Client: A tyrosine sits midway along the target strand that my 85-residue minibinder is modelled to pair with. The target is a phage antirepressor N-terminal domain-containing protein from Gammaproteobacteria, possibly just one domain of it.

The target sequence is: MMTVPFHGDSLYVVNHNGEPYVPMKPIVEGVGLDWKTQYRKLKQRLNSCMVEMTIQLPGDTQRRPVICLALRKLAGWLQTISPNKVKLKIRDKVIQYQEEC

The starting binder is: SLEEYSKFGVIHLIPPDKNGNLTAIFMTTKAKTKEEKIRMYKVFLKQMKALYKELKENGGSDNNIYIVRLAIELLKIMIEILENN

Computed backbone of the complex, before any changes:
Amino acid sequence: MMTVPFHGDSLYVVNHNGEPYVPMKPIVEGVGLDWKTQYRKLKQRLNSCMVEMTIQLPGDTQRRPVICLALRKLAGWLQTISPNKVKLKIRDKVIQYQEEC
Amino acid sequence: SLEEYSKFGVIHLIPPDKNGNLTAIFMTTKAKTKEEKIRMYKVFLKQMKALYKELKENGGSDNNIYIVRLAIELLKIMIEILENN
């Protein structure tokens, strides 16, 4: 296994108990939104689908807590942030994810 | 140094568990601007599609094929959001 220092922004997919989860902070910040604001909205709307995972990122010496959302619920979050810009195309692709699970 | 820094990123495949199943895929980038992120995510996308094809053709486990496919769809979503802002 090659070890590289962690630097820059990361997107990742994590397998948790046979179900895929994605860390939401990089996605939220990657689309230009404030993480604190979106975290509060996620807790209000999707709390049962969120898991705090302790993850050691590549190149990191310490494990860190990361708030993850089940991938099957990502479409619901996307609809709340930019329905007019990407609504139809993103919905179709997320439906394909859910059908293939 | 004569070494040229890449504007592309690094893909990390977390070593398989005892059953051979990938536990995570990390895609790390130094890109800062929207245009750089789009370019880097497209490079990641090409690499993940190649891995997907390799797994399908070489009898990769269903779990490994699935997690790679999900990384592909995440990259597509991010590219579309960035291109449409």

Consultant: That tyrosine is target Y12. The binder's second strand makes backbone hydrogen bonds to target D9, L11, V13 and N15, while its third helix covers a hydrophobic patch. Every structure and effect on binding here is a computed judgement, not a measurement.

Client: Binder P15 lies in a loop, without lasting target contact. Does predicted binding get worse or better with P15V?

Consultant: Worse, most likely. The variant has no reliable placement on the target. Valine may suit the loop's shape poorly, but the contacts offer no explanation.

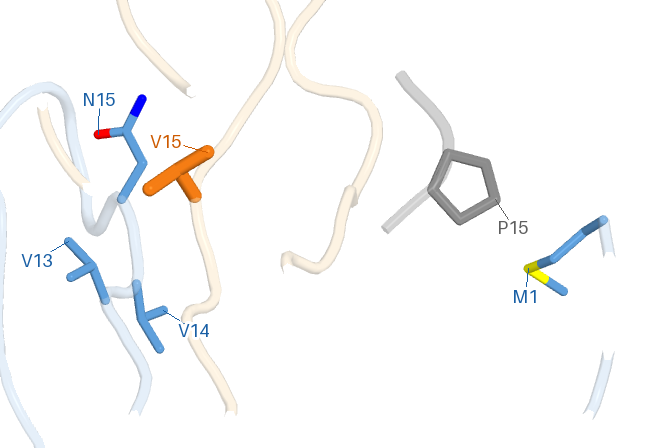
P15V overlaid on the earlier pose near target M1, V13, V14 and N15, with the old side chain gray, the new one orange and target residues blue. In every panel, a dashed line is a polar contact in that particular model; the text counts only contacts that most of the models share.

Client: Binder T29, on the second strand, pairs with the backbone of target D9. Does T29H retain, exceed or fall short of the starting design's binding?

Consultant: It is predicted to fall short, with no dependable bound arrangement. Threonine favors strands, so histidine may loosen this end of the pairing.

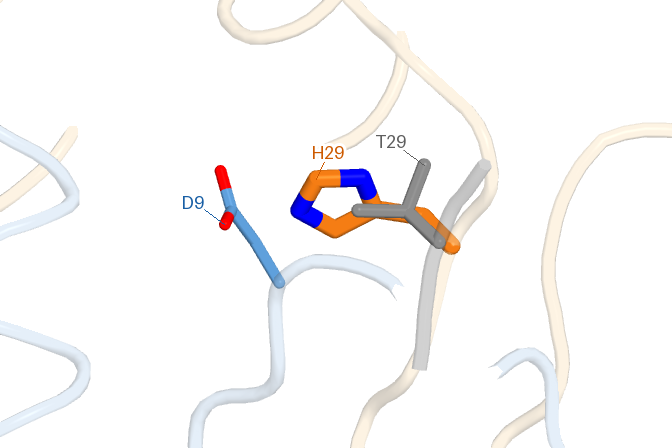
T29H beside target D9.

Client: Binder H12, on the first strand, rests against target P58. Would H12F bind less well?

Consultant: Yes, less well, by prediction. Its position on the target becomes uncertain. Perhaps the site needs histidine's polarity or smaller ring.

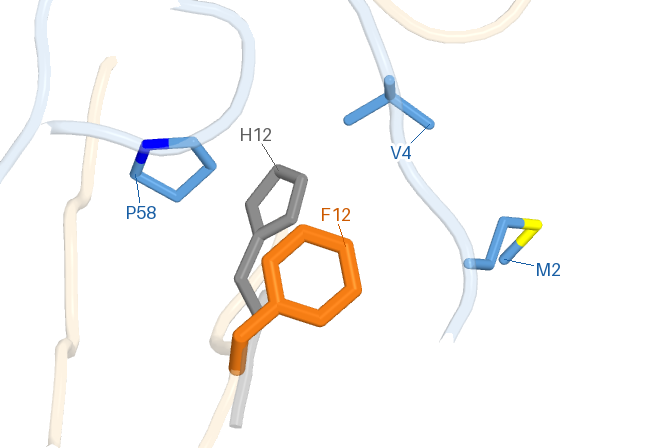
H12F overlaid on the earlier pose, with target M2, V4 and P58.

Client: The binder's terminal N85 hydrogen-bonds to target K85. Does N85H weaken or strengthen the association?

Consultant: It is expected to do neither. Histidine finds no regular partner, which suggests the original bond contributes little. The starting design remains the current lead.

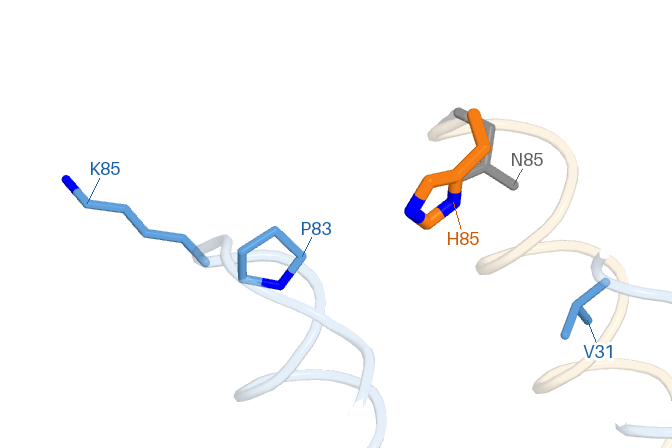
N85H with target V31, P83 and K85.

Client: Binder A71, in the third helix, just grazes target V13. Does A71M strengthen the binder's hold?

Consultant: No, predicted binding stays roughly where it was, so the mutation is left behind. Methionine reaches target Y12 and V13, and the helix gains packing elsewhere. However, binder Y41 leaves target L11, and binder R69 nears the similarly charged target K93. These changes may cancel.

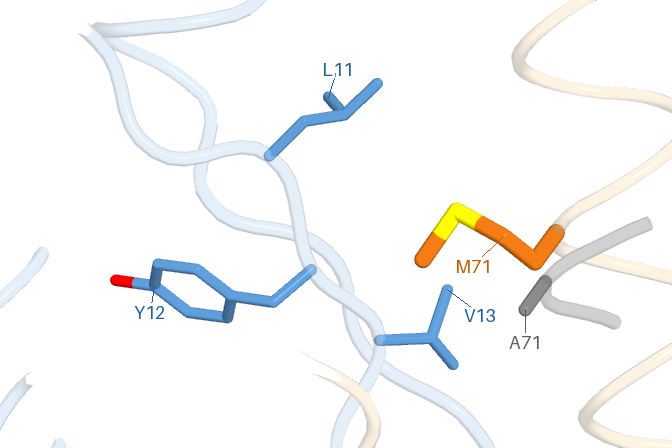
A71M with target L11, Y12 and V13.

Client: Returning to binder H12, against target P58, does binding get worse or better with H12I?

Consultant: Worse, the prediction says, and no convincing complex forms. Both aromatic and branched hydrophobic replacements lose ground, so histidine's polarity or particular shape probably matters.

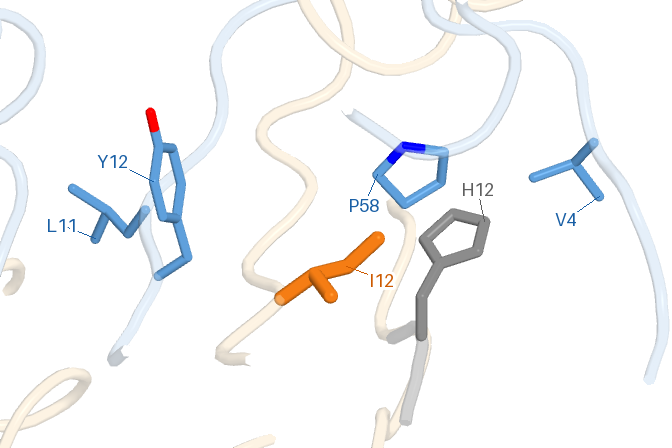
H12I overlaid on the earlier pose, with target V4, L11, Y12 and P58.

Client: Binder P15 has no stable partner on the target. Does P15D retain, exceed or fall short of the current lead's binding?

Consultant: It is predicted to exceed it, and becomes the current lead. Aspartate also lacks a stable partner here. Elsewhere, binder I77 meets target I90, while binder K76 approaches the like charge of target K93. Those contacts don't clearly explain the gain. Given valine's result, the loop may prefer a small polar or acidic residue.

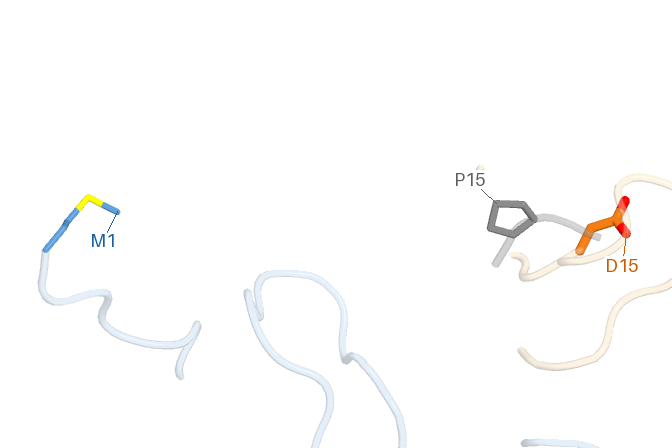
P15D with target M1.

Client: Binder F26, on the second strand, lies against target Y12, I55, L57 and P58. Would F26G bind less well than the current lead?

Consultant: No, it is expected to bind better, and joins P15D in the current lead. Glycine only brushes target L11 and Y12, but binder I14 now settles against that tyrosine, and binder K76 is no longer close to target K93. Removing the ring may let neighboring residues fit better, outweighing the lost packing.

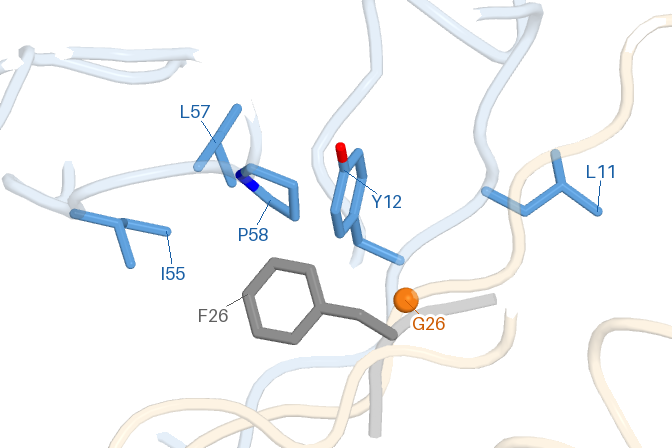
F26G with target L11, Y12, I55, L57 and P58.

Client: Binder I81, late in the third helix, touches target L78. Does I81F weaken or strengthen the association?

Consultant: It strengthens the predicted association greatly and is carried forward. Phenylalanine contacts target V31, L78, I81 and S82, probably filling a mostly hydrophobic hollow that isoleucine cannot span. Farther away, binder T29 and Y41 gain contacts with target D9, while binder T28 leaves target G8 and trades its hydrogen bond to target S10 for packing.

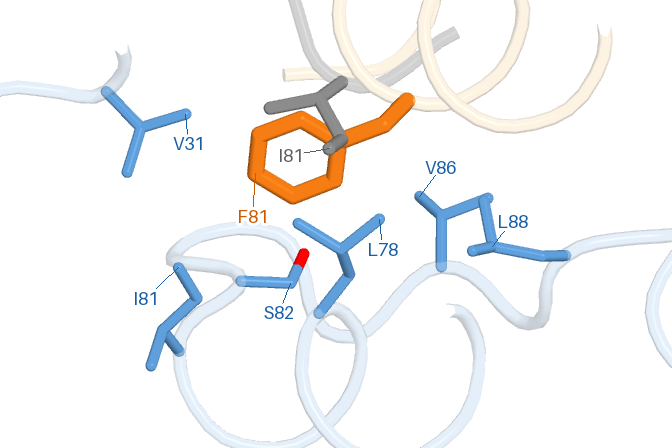
I81F with target V31, L78, I81, S82, V86 and L88.

Client: Binder L75, in the same helix, makes only glancing contact with target L11. Does L75H strengthen the hold?

Consultant: No, predicted binding gets far weaker, and the binder has no settled position. Leucine may support the binder's own core beside the interface, where a polar ring would be costly to bury.

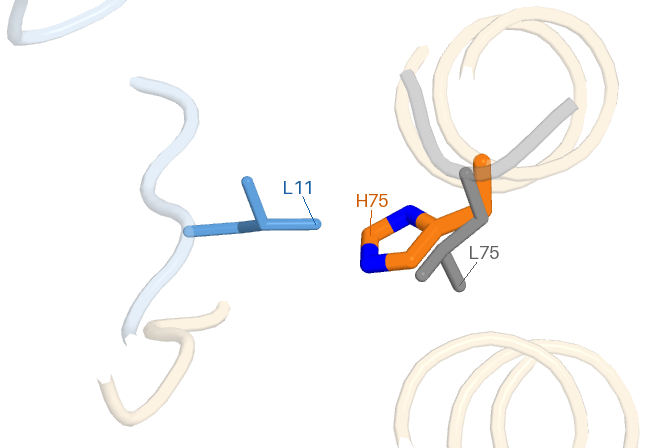
L75H overlaid on the earlier pose, with target L11.

Client: One turn along, binder M78 sits against target L11 and I27. Is binding worse or better with M78V?

Consultant: Worse, most likely. In the model, valine keeps target L11 but misses I27. Binder L74 picks up target L11, while binder Y41 loses target D9. Methionine's reach seems useful, and valine is also less suited to helices.

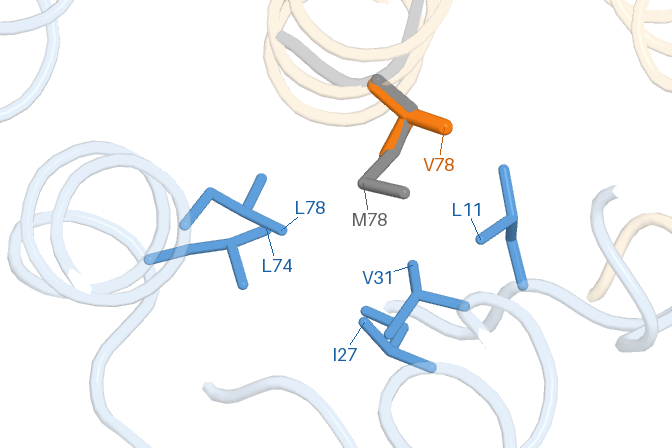
M78V with target L11, I27, V31, L74 and L78.

Client: Binder I14, on the first strand, now contacts target Y12 and P58. Does I14V retain, exceed or fall short of the current lead's binding?

Consultant: It falls short in the prediction. Valine loses both contacts and merely skims target Q56. Despite some new packing along the third helix, one carbon fewer apparently leaves this patch poorly covered.

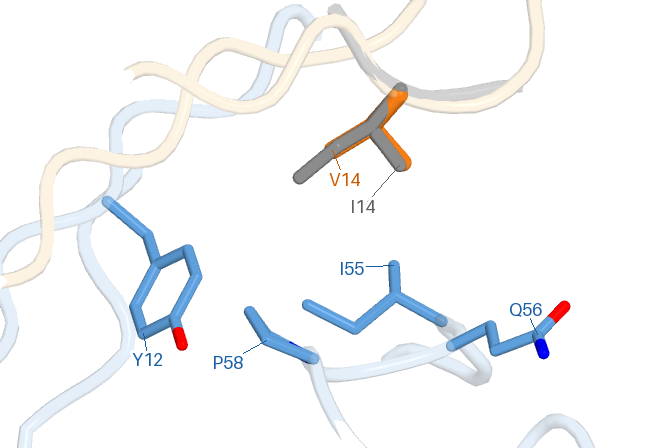
I14V with target Y12, I55, Q56 and P58.

Client: Binder K76, in the third helix, scarcely reaches target I90. Would K76Y bind less well?

Consultant: No, it is expected to bind about as well, and is not adopted. Tyrosine touches target I90 just as lightly, so its ring probably adds little. Binder E73 and L74 gain packing, while binder E80 loses a hydrogen bond to the backbone of target K89.

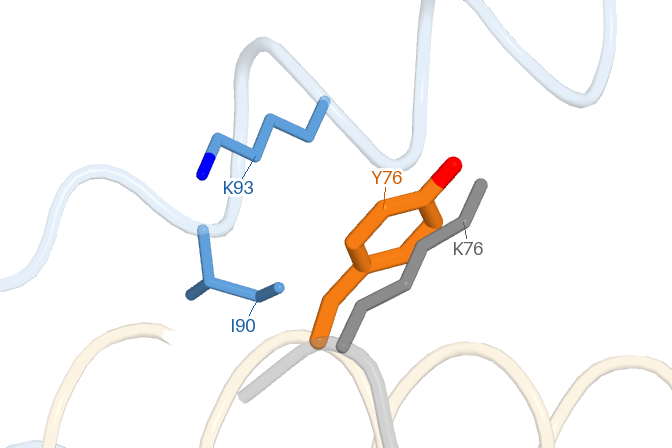
K76Y with target I90 and K93.

Client: Binder N84 ends that helix, touching target V86 and making a backbone hydrogen bond with the target's own N84. Does N84T weaken or strengthen the association?

Consultant: Neither, as computed, so the current lead stands. The hydrogen bond survives, the contact with target V86 goes, and binder E73 meets target L71. The asparagine side chain seems dispensable.

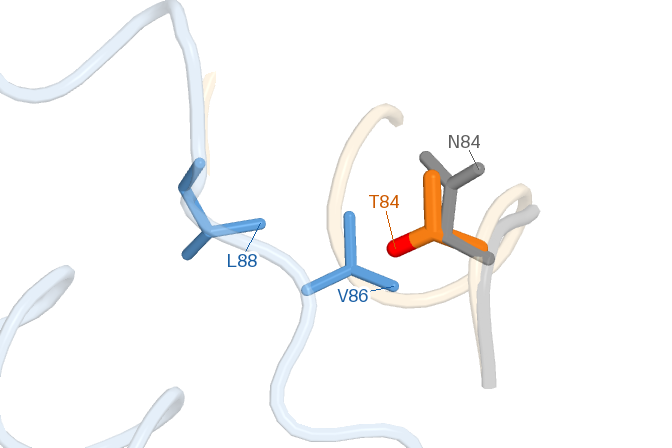
N84T with target V86 and L88.

Client: Binder K37, in the second helix, forms a salt bridge with target D9 and a hydrogen bond to the backbone of target G30. Does K37Y strengthen the hold?

Consultant: No, modelled binding gets weaker. Tyrosine lies along target F6, H7, G8 and D9, bonding to the backbone of the latter two. But the salt bridge and the bond to target G30 disappear, and binder Y41 shifts from target D9 to F6. Broader contact apparently cannot replace the charge pairing.

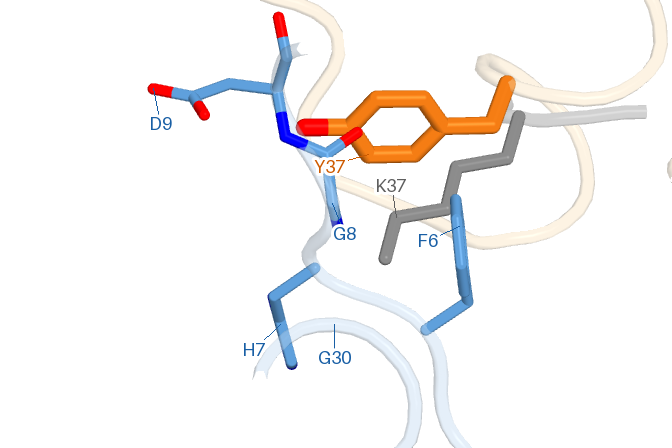
K37Y with target F6, H7, G8, D9 and G30.

Client: Binder Y66, early in the third helix, leans on target N15 and hydrogen-bonds to the backbone of target G18. Is binding worse or better with Y66S?

Consultant: Worse, by prediction. Serine makes no persistent contact, and binder L70 loses target V13. It keeps a hydroxyl but presumably lacks the length to use it here.

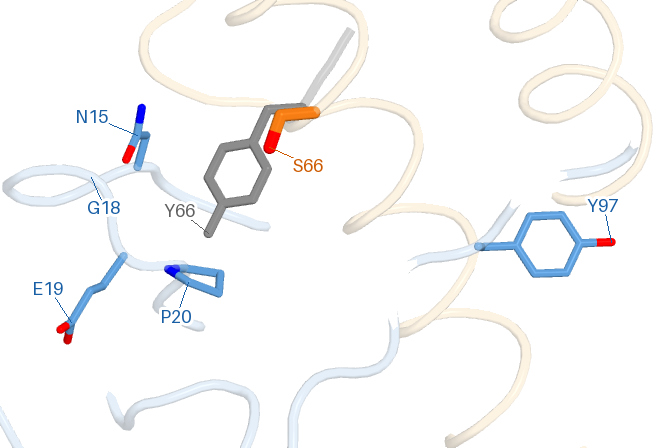
Y66S with target N15, G18, E19, P20 and Y97.

Client: Back at binder N84, which contacts target N84 and V86, does N84S retain, exceed or fall short of the current lead's binding?

Consultant: It is predicted to retain it, and is not carried forward. Serine has no lasting contact, and binder E80 and N85 lose some packing. As with threonine, the helix tip appears tolerant.

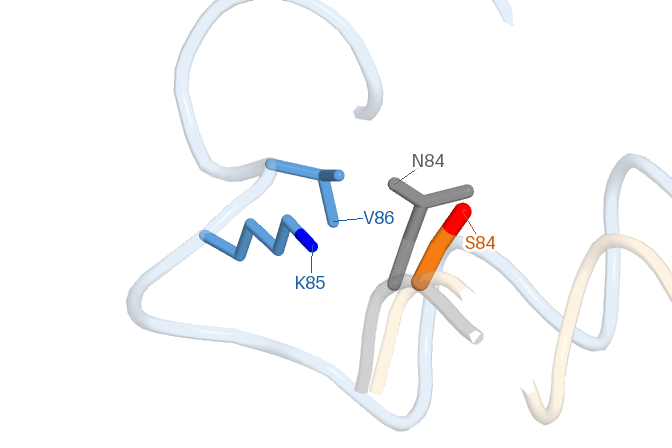
N84S with target K85 and V86.

Client: Which design comes out best overall?

Consultant: The one carrying P15D, F26G and I81F. It is predicted to bind far better than the start, with a confidently modelled interface. In that complex, binder D15 forms a salt bridge with target R63, a contact absent when the mutation first appears.

Its sequence is: SLEEYSKFGVIHLIDPDKNGNLTAIGMTTKAKTKEEKIRMYKVFLKQMKALYKELKENGGSDNNIYIVRLAIELLKIMIEFLENN

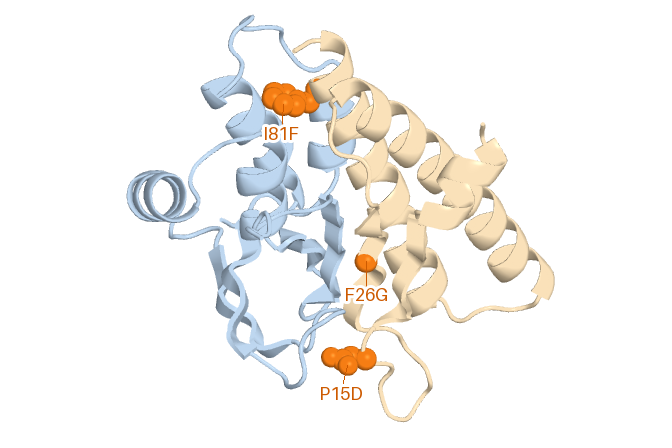
The whole final complex, with the target pale blue, the binder pale orange and side chains that differ from the start as orange spheres.

Client: So what does this target want from a binder?

Consultant: The predictions favor a strand paired along target D9 to N15, beside a helix with hydrophobic side chains long enough to fill the adjoining surface. Binder F81 brings the largest gain, near target V31 and L78, while binder M78 spans target L11 and I27.

Around target Y12 and P58, they favor binder H12 and I14, with glycine rather than phenylalanine at 26. The binder's preferred polar residues are lysine at 37 for target D9, tyrosine at 66 to reach target G18, and aspartate in the loop at 15. Binder positions 71, 76, 84 and 85 tolerate the replacements tried.

The predictions argue against shortening binder residues 14, 66 or 78, giving up the charge pair at 37, and placing phenylalanine or isoleucine at 12, valine at 15 or histidine at 29. They most strongly disfavor histidine in place of binder L75, even though that leucine hardly meets the target.